Designing a minibinder against GrpE

The target is Protein GrpE from the Patescibacteria group: MSEEELKDQESQEEPLTEEEPVAFSCESCNEAITGWKRALADYENLKKDLMKERVAIRSAAKEDVAEELIAVLDNFDQAAKFQPSELSKEAETWAMGLMHVRNQLESVMTDLGLSPFGESGDVFDPTRHEAAAERSEDDKPDQTILEVAARGWKLSDKIVRPAKVVINNLN

The starting minibinder is: MIEVLEKIKESREQLEEILEEVKESMRKAAKSGDDSTYDEIARFYALLFGLNKEMNDFIEELRRKIRR

In silico complex, binder last:
Amino acid sequence: MSEEELKDQESQEEPLTEEEPVAFSCESCNEAITGWKRALADYENLKKDLMKERVAIRSAAKEDVAEELIAVLDNFDQAAKFQPSELSKEAETWAMGLMHVRNQLESVMTDLGLSPFGESGDVFDPTRHEAAAERSEDDKPDQTILEVAARGWKLSDKIVRPAKVVINNLN
Amino acid sequence: MIEVLEKIKESREQLEEILEEVKESMRKAAKSGDDSTYDEIARFYALLFGLNKEMNDFIEELRRKIRR
């Protein structure tokens, strides 16, 4: 006579012995232990899910702030192109002060985990760059960046804003 | 995020100082009758004024986000 009667984890087998069933190793006790282990696993999974959610919320908040700051930095970059060539030492002091302020704002972007990209001479890559205009300059390679109208910004591997560029089109 | 706000507020204060310096130089150019210098300074002032406004708007938006 083979033995067979155990919980779901074990095959159905022969009846218990003629003696009293083993009460303390019964299927009810095993079911309670299994339920307790399942509850612990669910709790640990919930903790992991909550932690992942908190990280995602913080990352989204950083990205949201950074996107608004990008517009401000774009205008600082445009102002930095201003060259008061006829102005005195005073104007050079103002330009240096403005560049210092821009550098402080850019350091905030770095603190948020963002980095700029897009430089003249780079090969145009439509996954990273947006062609805002085209020109033809014979002395430079076709399909390269001639001018950066607005820098691109990335967070790790994510493109937050593509670089807005003028490309060389020799065709 | 409060640390970001403080850095940006410090940067805006420095920009405002530059704005005041440029504005004073603009007044001097106007008094001297140097129209070419006045026009160049006025264009630079307008750029800085716009930048300062944008920074103020950003600071206010960031404050609202922190309070949430």
């Amino acid at each position: 006579m083979s033995e067979e009667e155990l919980k779901d984890q074990e095959s159905q087998e022969e009846p218990l012995t003629e003696e009293e069933p083993v009460a303390f190793s019964c299927e009810s006790c095993n079911e309670a232990i299994t339920g307790w282990k399942r509850a612990l696993a669910d709790y640990e999974n919930l903790k992991k899910d909550l932690m992942k959610e908190r990280v995602a919320i913080r990352s989204a908040a950083k990205e949201d702030v950074a996107e608004e700051l990008i517009a401000v930095l774009d205008n600082f970059d445009q102002a930095a192109k201003f060259q008061p060539s006829e102005l005195s030492k005073e104007a050079e002091t103002w330009a240096m002060g403005l560049m210092h302020v821009r550098n402080q704002l850019e350091s905030v972007m770095t603190d948020l985990g963002l980095s700029p990209f897009g430089e003249s001479g780079d090969v145009f890559d439509p996954t990273r760059h947006e062609a805002a205009a085209e020109r033809s300059e014979d002395d430079k390679p076709d399909q390269t960046i001639l001018e950066v109208a607005a820098r691109g910004w990335k967070l790790s591997d994510k493109i937050v804003r593509p670089a807005k560029v003028v490309i060389n089109n020799l065709n | 995020m409060i640390e970001v706000l403080e850095k940006i507020k410090e940067s805006r204060e420095q920009l405002e100082e530059i704005l005041e310096e440029v504005k004073e130089s603009m007044r001097k150019a106007a008094k001297s009758g140097d129209d070419s210098t006045y026009d160049e300074i006025a264009r630079f002032y307008a750029l800085l004024f716009g930048l300062n406004k944008e920074m103020n708007d950003f600071i206010e938006e960031l404050r609202r986000k922190i309070r949430r």

All structures and binding effects described here come from computation rather than measurement.

The first variant, E54D, registers a predicted gain in affinity. Glu54, on the binder's second helix, hydrogen-bonds to target Asn75 and rests against it. The shorter aspartate keeps only the hydrogen bond. Elsewhere, binder Leu51 reaches target Leu98, and binder Glu40 is no longer near the like charge of target Glu86, but these shifts do not clearly explain the gain. This variant becomes the template, the best design so far, on which further substitutions are made.

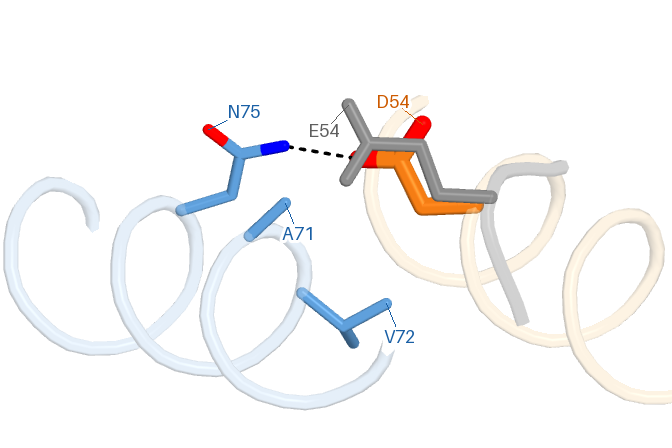
E54D beside target Ala71, Val72 and Asn75, with the old side chain in gray, the new one in orange and target residues in blue. These views use one predicted model apiece and draw its polar contacts as dashes; a bond that most other predictions lack is treated as absent in the text.

Applied to this template, F44Y is predicted to benefit binding. Phe44, on the second helix, lies against target Phe82 and Trp94. Tyrosine keeps both aromatic partners and also reaches target Pro84, while binder Leu51 trades target Leu98 for Ala79. The added hydroxyl may let the side chain cover more of this patch without sacrificing the ring's packing. F44Y joins E54D in the template.

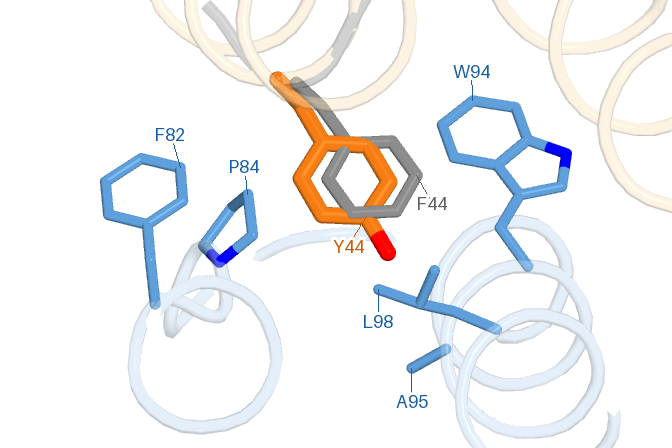
F44Y among target Phe82, Pro84, Trp94, Ala95 and Leu98.

Consider K28R, which is expected to leave binding about where it is. Lys28, on the first helix, has no consistent partner on the target, whereas arginine forms a salt bridge with target Glu90. Pairing charges means giving up some of their contact with water, which may cancel the benefit here. The template keeps Lys28.

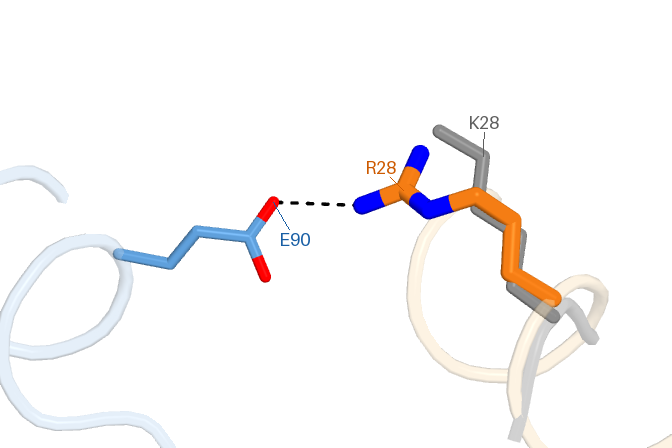
K28R next to target Glu90.

With E61N included, the binder is predicted to track the template closely. Glu61, on the second helix, sits near target Glu68, another negative charge. Neutral asparagine removes that pairing and only grazes Glu68. The repulsion may be mild to begin with, perhaps because binder Lys65 also pairs with Glu68. The substitution is not kept.

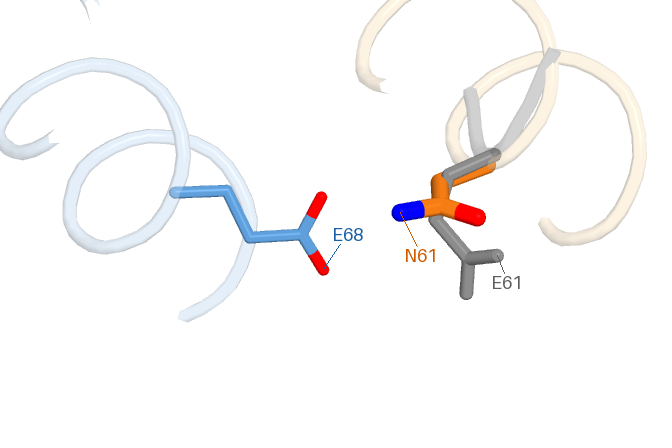
E61N next to target Glu68.

If F58H is made, modelled binding is likely to be comparable. Phe58, on the second helix, covers target Val65, Glu68 and Leu69. Histidine instead hydrogen-bonds to Glu68 and leans on target Ala71 and Val72, while binder Ile8 moves from target Val108 to Leu105, among other shifts. The new contacts seem to make up for the old ones, and Phe58 stays.

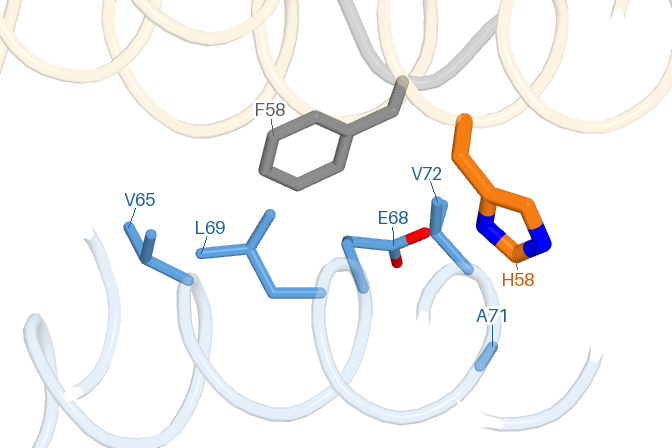
F58H among target Val65, Glu68, Leu69, Ala71 and Val72.

S11P registers little predicted change in affinity. Ser11, on the first helix, hydrogen-bonds to target Gln104. Proline gives up that bond but touches both Gln104 and Leu105, and binder Gln14 also loses its hydrogen bond to Gln104. Proline usually strains a helix, so new packing may be compensating, or these bonds may contribute little. The template is unchanged.

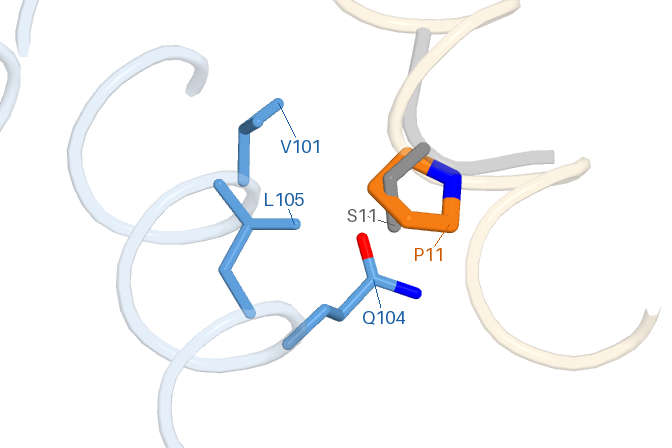
S11P beside target Val101, Gln104 and Leu105.

At the binder's N-terminus, M1R is predicted to be detrimental to binding. Met1, just ahead of the first helix, rests on target Lys62 and Val65. Arginine loses that packing and brings a positive charge close to Lys62. Both the lost nonpolar contact and the repulsion plausibly contribute, and Met1 is retained.

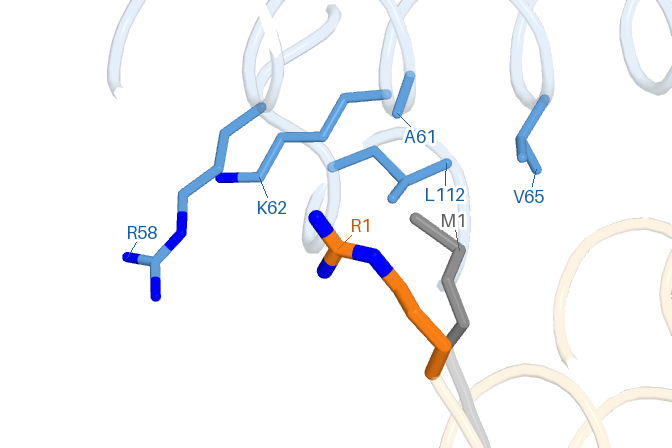
M1R near target Arg58, Ala61, Lys62, Val65 and Leu112.

Take S11Y, which leaves computed binding much the same. Tyrosine stays against target Gln104 without serine's hydrogen bond, and binder Lys7 and Ile8 slip off target Val108. Two very different replacements have now dropped that bond at no clear cost, which suggests it is dispensable. Neither improves on Ser11, which remains.

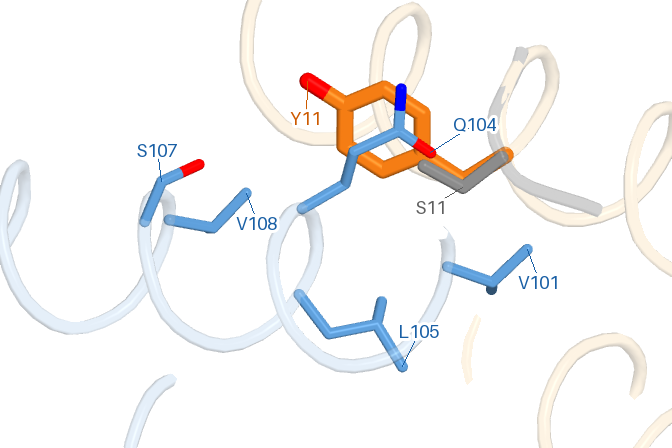
S11Y among target Val101, Gln104, Leu105, Ser107 and Val108.

As long as it carries K7A, the binder is expected to fall far short of the template. Lys7, on the first helix, does two jobs: its hydrocarbon stem lies on target Val108, and its charged tip forms a salt bridge with target Asp111. Alanine has no charge and scarcely reaches Val108, and binder Ser11 also stops packing against target Gln104. This variant alone cannot say which loss matters most, and it is dropped.

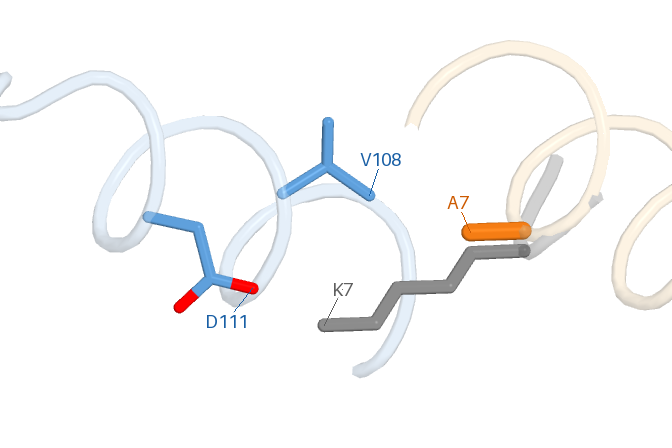
K7A beside target Val108 and Asp111.

If L47M is made, predicted binding stays similar. Leu47, on the second helix, contacts target Ala79 and Phe82, and the more flexible methionine does likewise. Binder Tyr44 gains a hydrogen bond to the backbone of target Ala95, and binder Leu51 reaches target Leu98, but these extras bring no clear advantage. Leu47 stays in the template.

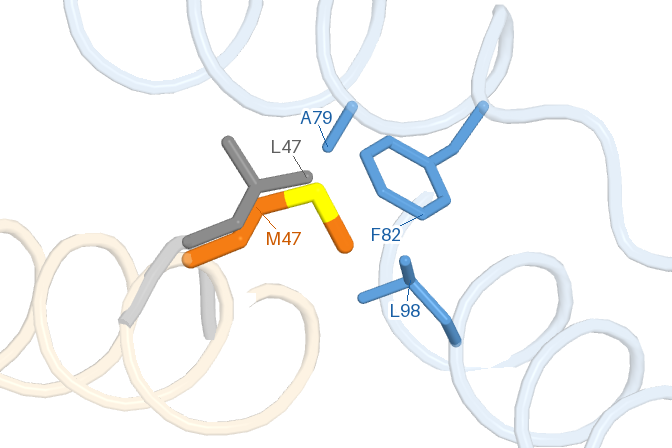
L47M beside target Ala79, Phe82 and Leu98.

For S25E, the forecast is essentially unchanged affinity. Ser25, on the first helix, hydrogen-bonds to target Glu90 and touches target Trp94. Glutamate keeps the Trp94 contact but swaps the bond for a pairing of like charges. That looks unfavorable, and the contacts do not explain why it is tolerated. The template keeps serine.

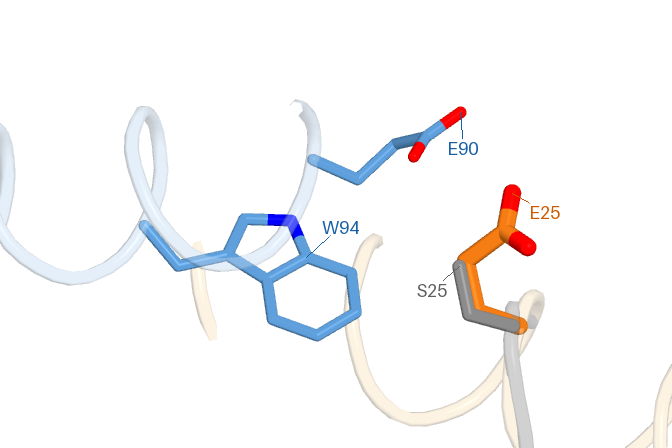
S25E beside target Glu90 and Trp94.

Applied to the first helix, V4E is predicted to be neutral for binding. Val4 sits against target Val108. The longer glutamate keeps that contact and extends to target Leu112, while binder Ile8 picks up target Leu105. Glutamate's methylene groups may stand in for valine while its charge stays in water. The substitution is not carried forward.

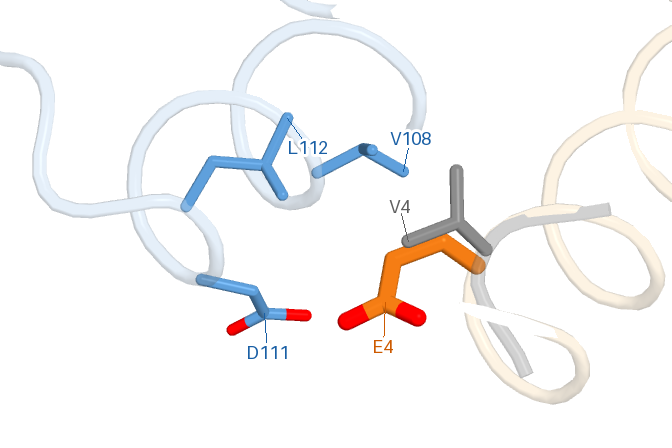
V4E beside target Val108, Asp111 and Leu112.

Consider K7V, which sharply worsens modelled binding. Unlike alanine, valine preserves the packing against target Val108, yet it too lacks the salt bridge to target Asp111. Binder Ile8, Ser11 and Phe58 also lose some packing. Taken together, the two variants suggest that nonpolar contact alone is not enough here, and that lysine's long reach to Asp111 matters. Lys7 is retained.

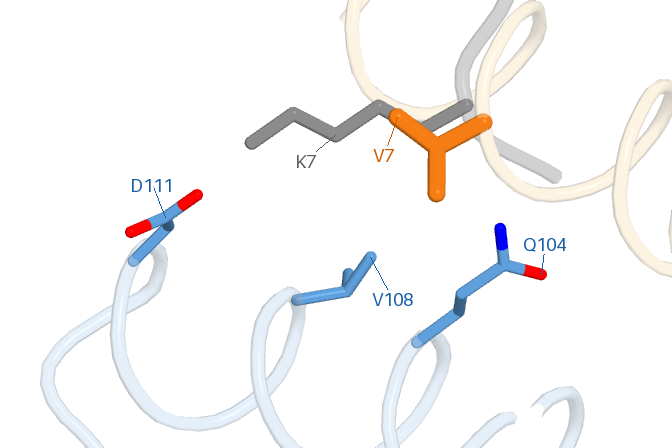
K7V beside target Gln104, Val108 and Asp111.

With K65Q in place, the binder is expected to keep pace with the template. Lys65, near the end of the second helix, forms salt bridges with target Asp64 and Glu68. Glutamine replaces them with a hydrogen bond to Glu68, and binder Glu40 comes near target Glu86 again. A neutral polar contact apparently suffices here, so salt bridges need not all be equally valuable. The template is unchanged.

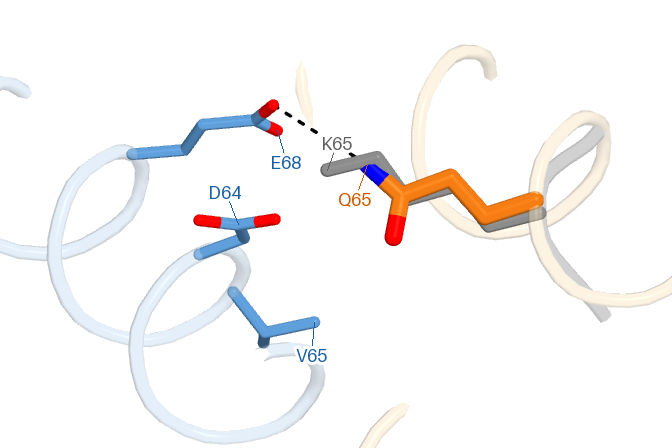
K65Q beside target Asp64, Val65 and Glu68.

If L47I is introduced, computed binding is comparable. Isoleucine meets the same target residues as leucine, Ala79 and Phe82, while binder Glu40 again approaches target Glu86. With leucine, methionine and isoleucine performing alike, this patch seems to accept medium-sized nonpolar side chains of varied shape. Leu47 remains.

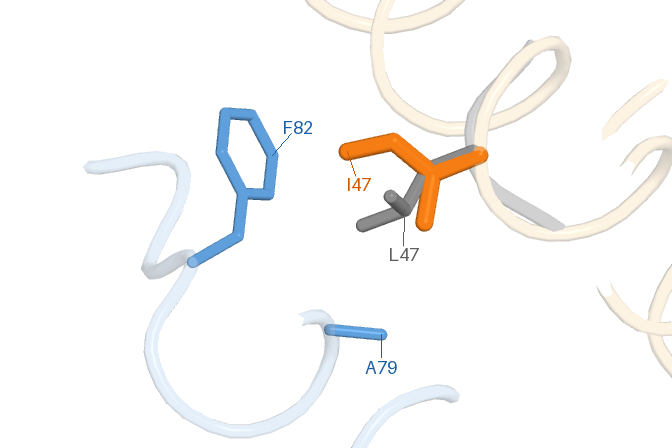
L47I beside target Ala79 and Phe82.

D54L registers no clear shift in predicted affinity. Leucine exchanges aspartate's hydrogen bond to target Asn75 for packing against Asn75 and Val72. Binder Phe58 moves from target Val65 to Val72, and binder Glu40 is again close to target Glu86. Packing may compensate for the missing bond, and the tolerated return of the like-charge pair argues against its removal being the source of the E54D gain. Asp54 stays.

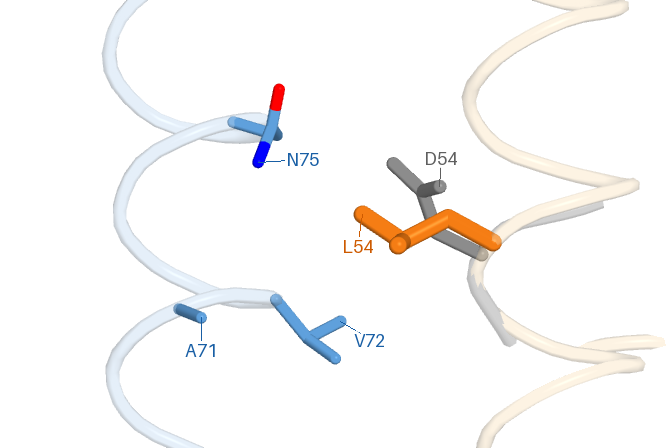
D54L beside target Ala71, Val72 and Asn75.

Applied to the second helix, L48E is predicted to be highly detrimental to binding. Leu48 makes a nonpolar contact with target Leu98. Glutamate hardly touches that residue, and binder Ser11 loses its packing on target Gln104. The likely problem is a charged group in a hydrophobic region, where it would shed water without finding a partner. The template keeps Leu48.

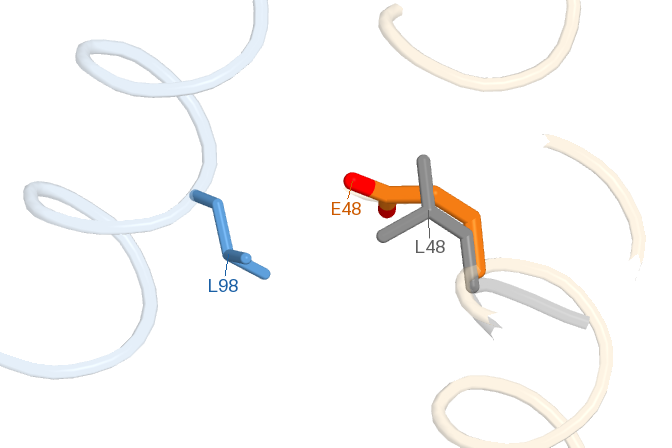
L48E next to target Leu98.

Consider F58V, which leaves predicted binding roughly as it is. Of the three target residues under Phe58, the smaller valine keeps Glu68 and lets go of Val65 and Leu69. Elsewhere, binder Ile8 shifts from target Val108 to Leu105, binder Leu15 reaches target Val101, and binder Leu51 leaves target Ala79. Since both histidine and valine are tolerated, a large nonpolar ring seems optional at this position. With no gain from the swap, Phe58 stays.

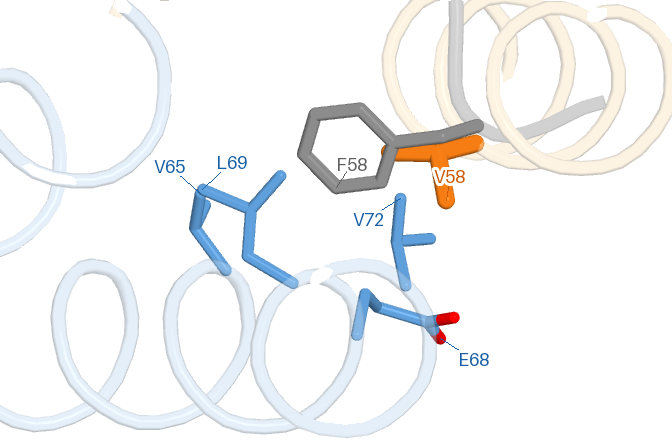
F58V among target Val65, Glu68, Leu69 and Val72.

As long as I18F is included, the binder is predicted to underperform the template by a wide margin. Ile18, on the first helix, fits against target Trp94 and Gly97. Phenylalanine keeps only the Gly97 contact, and binder Leu51 comes away from target Ala79. Glycine has no side chain and lets a neighboring helix approach closely, so the bulky, rigid ring may fit poorly where isoleucine fits well. Ile18 is retained.

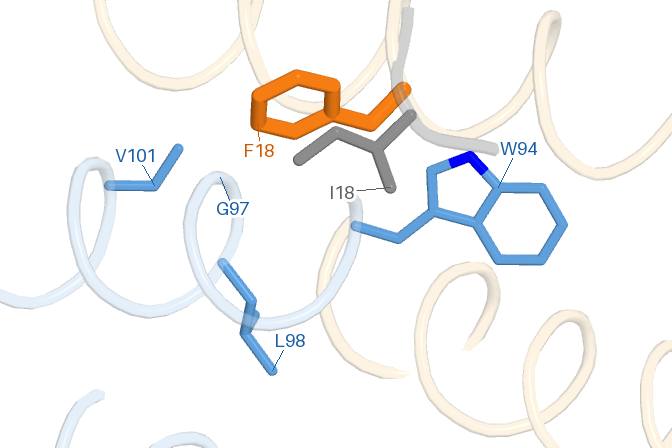
I18F among target Trp94, Gly97, Leu98 and Val101.

The best design overall carries E54D and F44Y and is predicted to bind far better than the starting minibinder, with a confidently modelled interface. Its sequence is: MIEVLEKIKESREQLEEILEEVKESMRKAAKSGDDSTYDEIARYYALLFGLNKDMNDFIEELRRKIRR

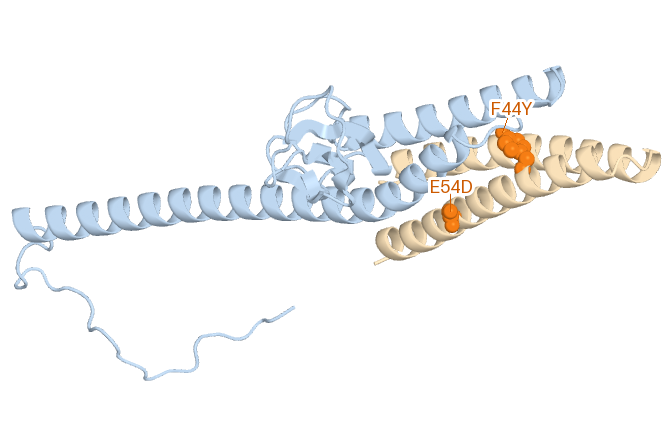
The whole final complex, with the target in pale blue, the binder in pale orange and the substituted side chains, Tyr44 and Asp54, as orange spheres.

For this target, the predictions favor two helices that cover a long nonpolar surface, with binder positions 7, 18 and 48 the most sensitive of those tested. Position 7 favors a long, positive side chain such as lysine that can reach target Asp111. Position 18 favors isoleucine against target Trp94 and Gly97, and position 48 favors nonpolar leucine against target Leu98. The predicted gains come from tyrosine at 44, spanning target Phe82, Pro84 and Trp94, and from aspartate in place of glutamate at 54, beside target Asn75, where leucine does about as well as aspartate.

The predictions argue against a short, uncharged side chain at binder position 7, a bulky ring at 18, a negative charge at 48 and, less strongly, arginine in place of Met1 near target Lys62. There is more freedom at position 47, which accepts several medium-sized nonpolar side chains, and at positions 4, 11, 25, 28, 58, 61 and 65, where the substitutions tried leave computed binding about the same.